# Sequence variants of a minibinder against an actinomycete methyltransferase domain

The target was a methyltransferase domain-containing protein from Actinomycetes.

Target sequence: MTEVFDAVYRGESPFGKRPPWDIGTPQPAFVALEEAGRITGAVLDAGCGTGEDALHLAGKGYAVTGLDLSPTAIALARDKAGERGLDAVFEVADALELTGYEGRFDTVLDSGLAHTFEAGRLRVYAAALHRVCRPGAVAHILSISDQGAARMQARLAEAIEEIPAQLPDDDAAAPGLERSSGHLRSGFADGWTVESLTETRMRGIVPATSELLDLHAWLGSFRRD

Starting binder sequence: MKMTKKERKLYRNFLSDVILGDFESPDMRFDDKQVEILKKALTDASKRTGIAMSPDFVDHFRV

Computed backbone of the complex, before any changes:
């Protein structure tokens, strides 16, 4: 589905050029991780989008590689790096494969990528991260919760005034993706040890109003064997 | 736009998946009728809010 995310970054989604996850600043949860000394060594920003988290860390002096499937997102991230005078590396790559990056990273940041994978793909993703990390590396996965997703959907419904925030009859709909802490734990069961799995906030933008929200989320920190 | 309860649920689920980036979700696969429902809903929302929306985006998910 590379072309779909690329179309979003080109402004071809129903919500224009500013998808809710492209907030124009680093995620506060990752700012806090860095301030707490929990980001070390060579950093991978997996699913980096337009690069705000990677650029924040590059500005702090980290060696950062940002990877995303979208060539448009990567071009935008590179433009930002040039405008800000920062040396982050941005490349187009499939996070489910990561061929050519073996054994390169000590810290992984993921904001909003893992929560797009169902259980099978999440395990493939965790295995790809395992290959590109050094032993003892830590992956920090920021994932919107079911509560946070529902809150964003409710806010969007209010802003558009078209859809009830909640439908009473769920029989006619397929289940959405699971957004539990257990889902993350299961995806990282092989080759990773849970260092922490805590509640936090993930910042998003309501597309219709550009309002910033801090949405309930999980922060999983998983250490590679 | 007047939608049935089933059509409103289809539209709500679509918007939820788009806003969350859930493009690989099994419920993001639509037949021709569903595509037309979604395109009309997006066109109407665009007119009402003034937000430029791209109904053709739905075609990425046609089966």
């Amino acid at each position: 589905m590379t072309e779909v995310f690329d179309a979003v970054y080109r402004g071809e989604s129903p919500f224009g050029k500013r998808p809710p996850w492209d907030i124009g600043t680093p995620q506060p949860a990752f700012v806090a991780l860095e301030e707490a000394g929990r980001i070390t060594g060579a950093v991978l920003d997996a699913g980096c989008g337009t690069g705000e988290d990677a650029l924040h860390l590059a500005g702090k002096g980290y060696a950062v590689t940002g990877l995303d499937l979208s060539p448009t997102a990567i071009a935008l991230a590179r433009d930002k790096a040039g405008e800000r005078g920062l040396d982050a590396v941005f490349e187009v790559a499939d996070a489910l494969e990561l061929t050519g990056y073996e054994g390169r990273f000590d810290t992984v940041l993921d904001s909003g990528l893992a929560h797009t994978f169902e259980a099978g793909r999440l395990r493939v993703y965790a295995a790809a991260l395992h290959r590109v990390c050094r032993p003892g590396a830590v992956a920090h996965i920021l994932s919107i919760s079911d509560q946070g997703a529902a809150r964003m959907q409710a806010r969007l419904a209010e802003a558009i005034e078209e859809i009830p925030a909640q439908l009473p009859d769920d029989d006619a709909a397929a289940p959405g993706l699971e957004r539990s802490s257990g889902h993350l734990r299961s995806g990282f069961a092989d080759g990773w040890t849970v260092e922490s799995l805590t509640e936090t906030r993930m910042r998003g933008i309501v597309p219709a109003t550009s309002e910033l929200l801090d949405l309930h989320a999980w922060l999983g920190s998983f250490r590679r064997d | 736009m007047k939608m049935t309860k089933k059509e409103r649920k289809l539209y709500r689920n679509f918007l939820s998946d788009v806003i969350l980036g859930d493009f690989e979700s099994p419920d993001m696969r639509f037949d021709d009728k569903q595509v037309e429902i979604l395109k009309k809903a997006l066109t109407d929302a665009s007119k009402r809010t003034g937000i430029a929306m791209s109904p053709d985006f739905v075609d990425h998910f046609r089966v």

All structures and effects on binding described here came from computation rather than experiment.

## 1. Ser16→Thr

Ser16→Thr was predicted to leave binding essentially unchanged, so the starting design remained the parent sequence. From the binder's first helix, either residue lay against target Gln153 and hydrogen-bonded to it. Threonine preserved the hydroxyl, and its extra methyl apparently added little.

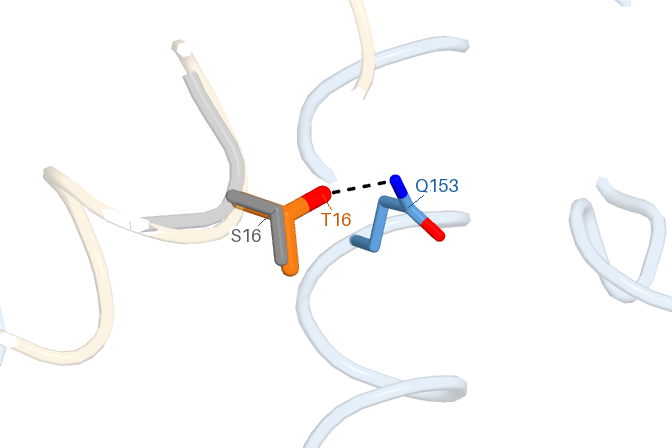
Ser16→Thr beside target Gln153, with the old side chain gray, the new one orange and the target residue blue. The close-ups each come from a single predicted structure, whose polar contacts are dashed; the text follows the consensus of the predictions, so the two can differ.

## 2. Lys5→Tyr/Asn13→Ile

The double mutant Lys5→Tyr/Asn13→Ile had no clear effect on predicted binding and was set aside. Both original residues, in helix 1, only grazed the target. Tyr5 came to rest on target Asp170 and Ile13 on target Pro175, but these loop contacts seemed to count for little.

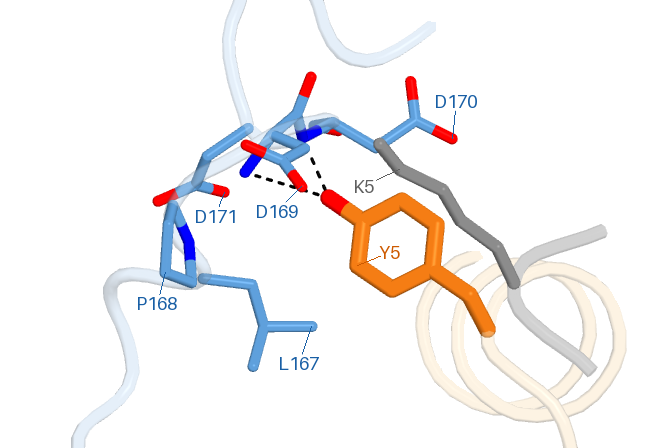
Lys5→Tyr with the target segment from Leu167 to Asp171.

## 3. Ala45→Thr/Ile51→Tyr

Ala45→Thr/Ile51→Tyr was predicted to improve binding and became the parent sequence. In helix 2, Thr45 settled against target Ile160, which alanine had scarcely reached. In the following loop, Tyr51 kept isoleucine's contact with target Ala208 and added a hydrogen bond to its backbone. Both offered plausible gains, although this mutant could not separate them.

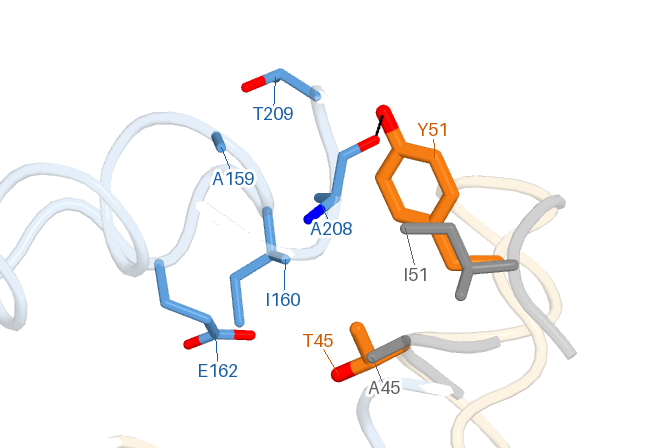
Ala45→Thr/Ile51→Tyr with target Ala159, Ile160, Glu162, Ala208 and Thr209.

## 4. Ile19→Leu

Predicted binding held steady with Ile19→Leu, and isoleucine stayed. This helix 1 position faced a hydrophobic patch formed by target Phe15, Pro20, Met152, Leu156 and Pro207. Leucine covered the same residues and also reached target Gln153, suggesting that the patch accepted either branching pattern.

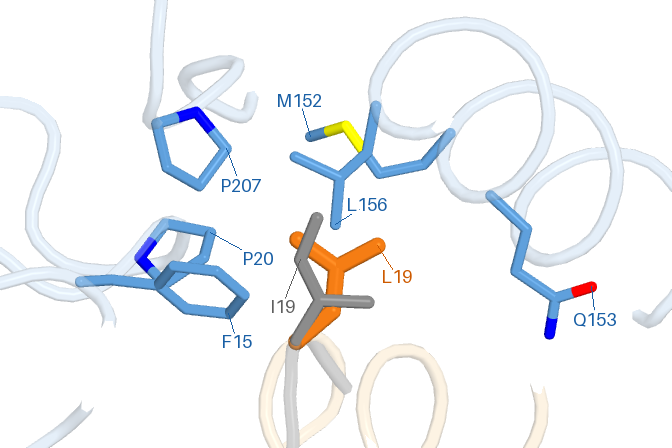
Ile19→Leu among target Phe15, Pro20, Met152, Gln153, Leu156 and Pro207.

## 5. Tyr51→Ser

Tyr51→Ser was predicted to impair binding severely and was discarded. Serine made no lasting target contact, giving up both the packing and the backbone hydrogen bond at target Ala208. A hydroxyl alone was evidently insufficient, probably because this loop position needed a large side chain to span the gap.

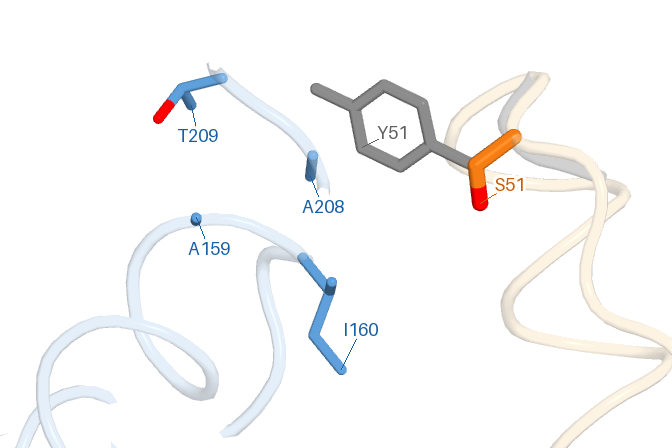
Tyr51→Ser with target Ala159, Ile160, Ala208 and Thr209.

## 6. Asn13→Asp

The Asn13→Asp mutation was neutral in the prediction and was not retained. Asparagine had only brushed target Ala174, and aspartate found no stable partner. Together with the earlier isoleucine, this suggested that binder position 13 was peripheral.

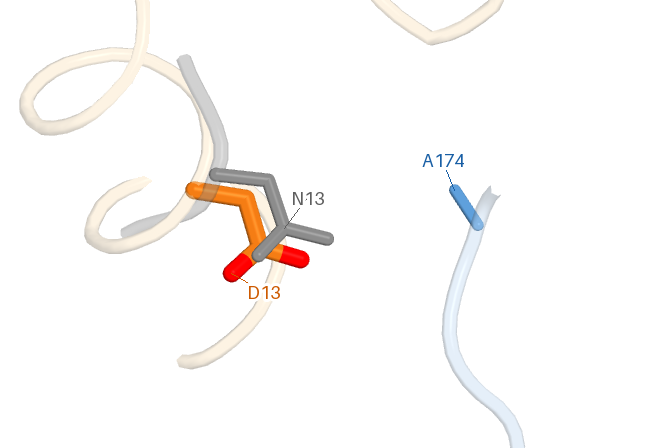
Asn13→Asp near target Ala174.

## 7. Leu15→Ile/Val18→Tyr

Together, Leu15→Ile/Val18→Tyr were predicted to impair binding, and neither was kept. Both helix 1 positions actually gained contact. Ile15 sat more closely on target Phe15 and Leu156. Tyr18 retained valine's contacts with target Pro14 and Phe15, reached target Pro20 and Pro207, and hydrogen-bonded to target Ser13. However, binder Ile19 lost target Phe15. The bulky ring may have disturbed neighbouring packing, though neither mutation was tested alone.

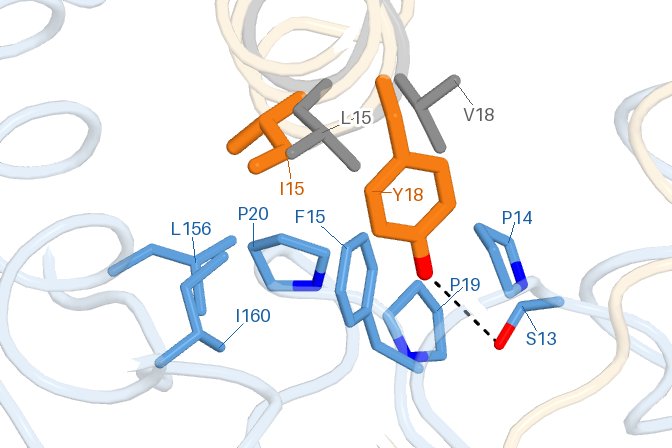
Leu15→Ile/Val18→Tyr with target Ser13, Pro14, Phe15, Pro20, Leu156 and Ile160.

## 8. Ala52→Leu

With Ala52→Leu, modelled binding was about the same, so the parent sequence stood. Alanine in this binder loop lay at the fringe of target Pro14, and even the longer leucine only skimmed target Pro14 and Phe15. Presumably little of the added hydrophobic surface was buried.

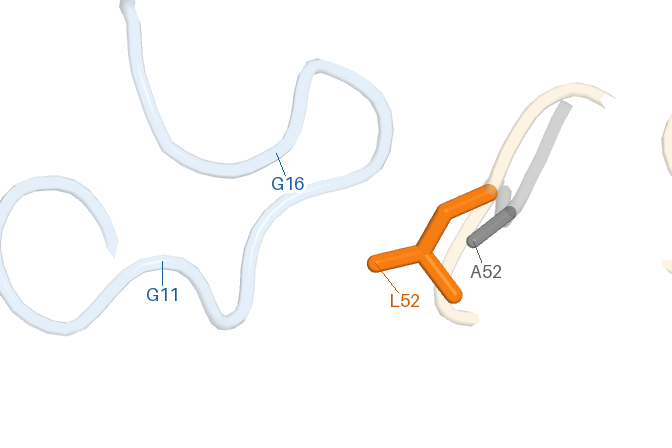
Ala52→Leu with target Gly11 and Gly16.

## 9. Lys9→Arg/Gly21→Arg

The Lys9→Arg/Gly21→Arg pair was predicted to impair binding and was dropped. In helix 1, Arg9 formed a salt bridge with target Asp170, where lysine had lacked a partner. In the next loop, Arg21 pressed against target Phe5 and Trp21, which glycine had hardly touched, and hydrogen-bonded to the backbone of target Gly112. Binder Val18 meanwhile lost target Pro14. Accommodating arginine in place of glycine may have cost more than it returned, but the two mutations could not be disentangled.

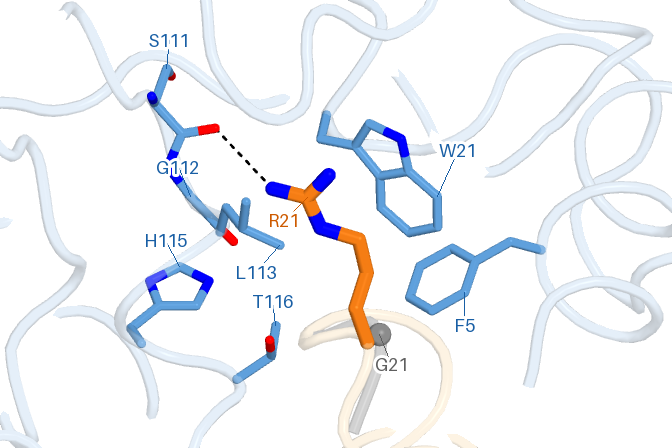
Gly21→Arg with target Phe5, Trp21, Gly112, His115 and Thr116.

## 10. Phe23→Tyr/Phe61→Gly

Impaired binding was predicted for Phe23→Tyr/Phe61→Gly, which went no further. The loop residue Tyr23 preserved phenylalanine's contacts with target Val4, Phe5 and Val8 and added target Trp21. In helix 3, Gly61 lost the ring that had covered target Met1 and Val4. That loss, along with glycine's low helix propensity, seemed the likelier cause, although it was not isolated.

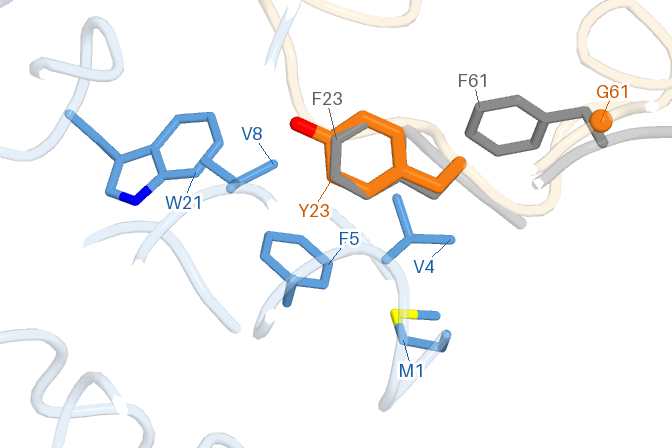
Phe23→Tyr/Phe61→Gly with target Met1, Val4, Phe5, Val8 and Trp21.

## 11. Thr49→Tyr

Thr49→Tyr, in helix 2, was predicted to impair binding, so threonine remained. Tyrosine still leaned on target Ile160 and added a hydrogen bond to the backbone of target Glu161. Yet binder Arg48 and Ser54 lost their hydrogen bonds to the target backbone at Ile160 and Ser13, respectively, which may have outweighed the local gain.

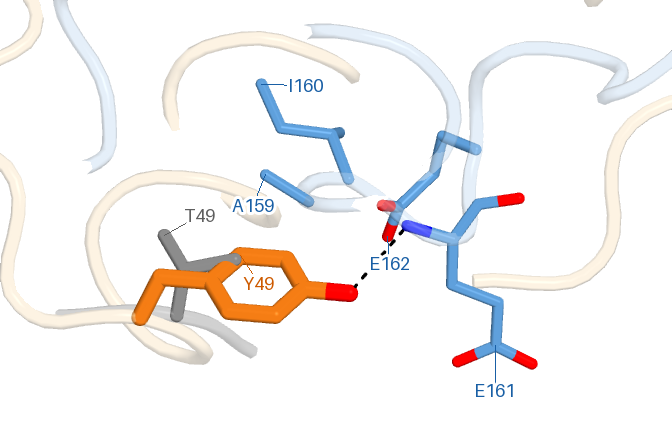
Thr49→Tyr with target residues Ala159 through Glu162.

## 12. Lys5→Arg

No appreciable change in binding was predicted for Lys5→Arg, and it was not carried forward. Arginine reached target Pro168, whereas lysine had made no persistent contact. As with the earlier tyrosine, touching this target loop from position 5 appeared to matter little.

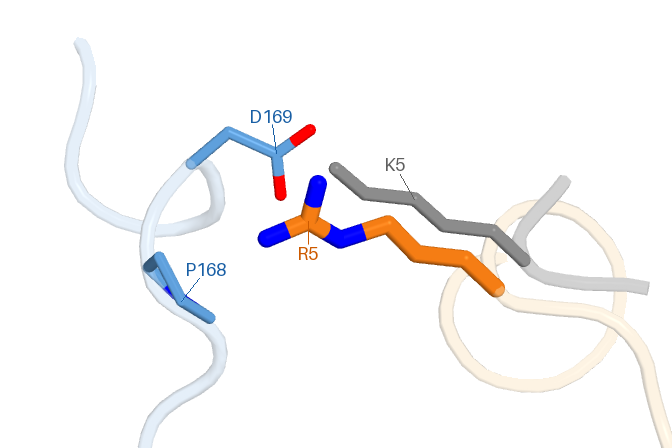
Lys5→Arg near target Pro168 and Asp169.

## 13. Arg48→Asn

The helix 2 mutation Arg48→Asn was predicted to impair binding and was rejected. Arginine had made a salt bridge with target Glu162 and a hydrogen bond to the backbone of target Ile160. The shorter, neutral asparagine made neither, and binder Tyr11 and Thr49 also lost their packing in that region. Both reach and positive charge probably mattered.

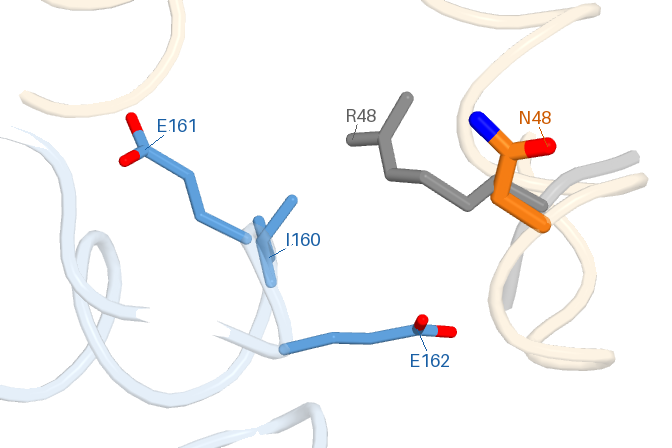
Arg48→Asn with target Ile160, Glu161 and Glu162.

## 14. Phe14→Gly/Glu24→Phe

Phe14→Gly/Glu24→Phe was predicted to impair binding greatly, leaving the parent sequence in place. Gly14 removed the helix 1 ring that had rested on target Pro14. In the loop, Phe24 abandoned glutamate's salt bridge with target Arg121 and its contact with target Met1, lying instead against target Ile144 and Ala149. The whole binder shifted, and its Val18 and Ile19 lost target Phe15 and Pro20, respectively. Either mutation could have removed an anchor.

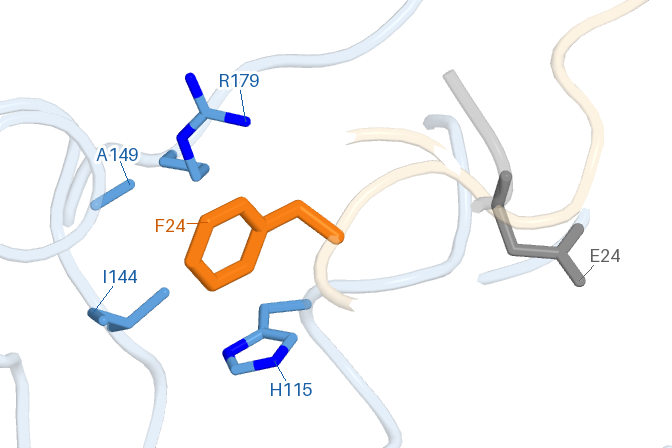
Glu24→Phe with target His115, Ile144, Ala149 and Arg179, the old binder superimposed on the new pose.

## 15. Val18→Ala

Val18→Ala was predicted to improve binding and entered the parent sequence. Alanine kept valine's contact with target Phe15 but released target Pro14, which binder Met53 now touched. Binder Ser16 gained a backbone hydrogen bond to target Gln153, and binder Asp22 met target Leu177. A smaller residue may have let helix 1 seat more comfortably, consistent with the poorer mutant containing Tyr18.

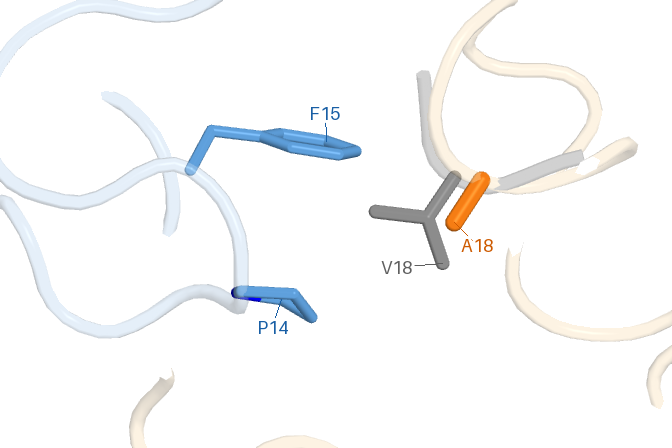
Val18→Ala beside target Pro14 and Phe15.

## 16. Gly21→Asn

Glycine was retained after Gly21→Asn was predicted to impair binding. Like arginine before it, asparagine lay against target Phe5 and Trp21, which glycine only grazed, while binder Met53 lost target Pro14. Both mutants with a side chain here fared worse, suggesting tight space or a loop conformation suited to glycine.

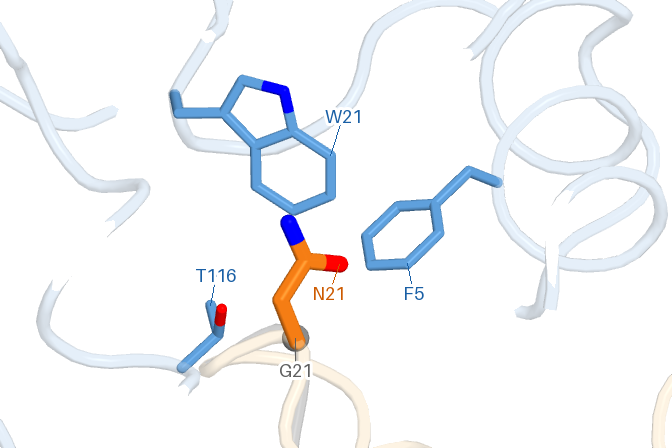
Gly21→Asn with target Phe5, Trp21 and Thr116.

## 17. Leu15→Trp

Leu15→Trp was predicted to improve binding and was kept. Leucine had made only glancing contact with target Leu156 and Ile160. The indole spread across target Pro14, Phe15, Leu156, Ile160, Ile163 and Pro207, while binder Arg8 and Arg12 gained target Pro164. Filling this hydrophobic hollow apparently outweighed losses elsewhere, including binder Thr45's contact with target Ile160 and binder Tyr51's hydrogen bond to target Ala208.

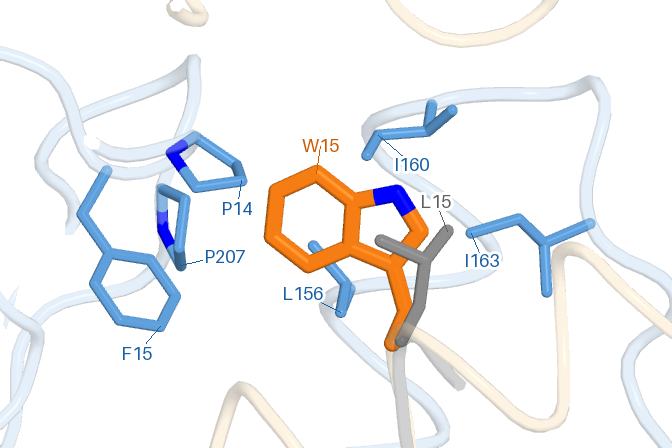
Leu15→Trp among target Pro14, Phe15, Leu156, Ile160, Ile163 and Pro207.

## The resulting design and what the target favored

The best design carried Leu15→Trp/Val18→Ala/Ala45→Thr/Ile51→Tyr. It was predicted to bind far better than the starting sequence, and its interface was modelled with confidence.

Final binder sequence: MKMTKKERKLYRNFWSDAILGDFESPDMRFDDKQVEILKKALTDTSKRTGYAMSPDFVDHFRV

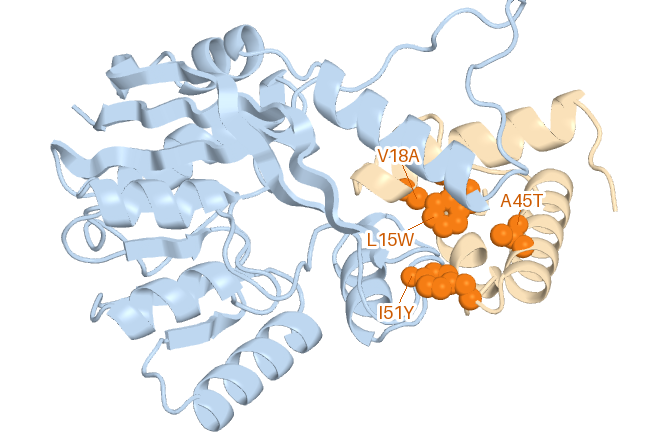
The final complex, with the target pale blue, the binder pale orange and the side chains that differ from the start as orange spheres.

The predictions favored a hydrophobic face on helix 1, fitted to the target surface around Pro14, Phe15, Leu156 and Pro207. On the binder, that meant a large aromatic at 15, a small residue at 18 and isoleucine or leucine at 19. They also favored tyrosine at binder position 51, which ultimately lay against target Phe15, Pro207 and Ala208 and hydrogen-bonded to the Phe15 backbone. Binder Phe14 covered target Pro14, while binder Phe23, Phe57 and Phe61 gathered around target Val4.

Salt bridges flanked this core, joining binder Arg48, Glu24 and Asp22 to target Glu162, Arg121 and Arg179, respectively. Only Arg48 was tested alone, and that result supported a long, positive side chain.

Binder positions 5, 13 and 52 offered little with the residues tried. The predictions argued against replacing Gly21, shortening Arg48 or Tyr51, and placing tyrosine at 49. Less directly, the double mutants warned against bulk at 18, losing the acid at 24 and removing the rings at 14 or 61. Added contact was no guarantee of better predicted binding, and extra bulk seemed to help only where the target had room for it.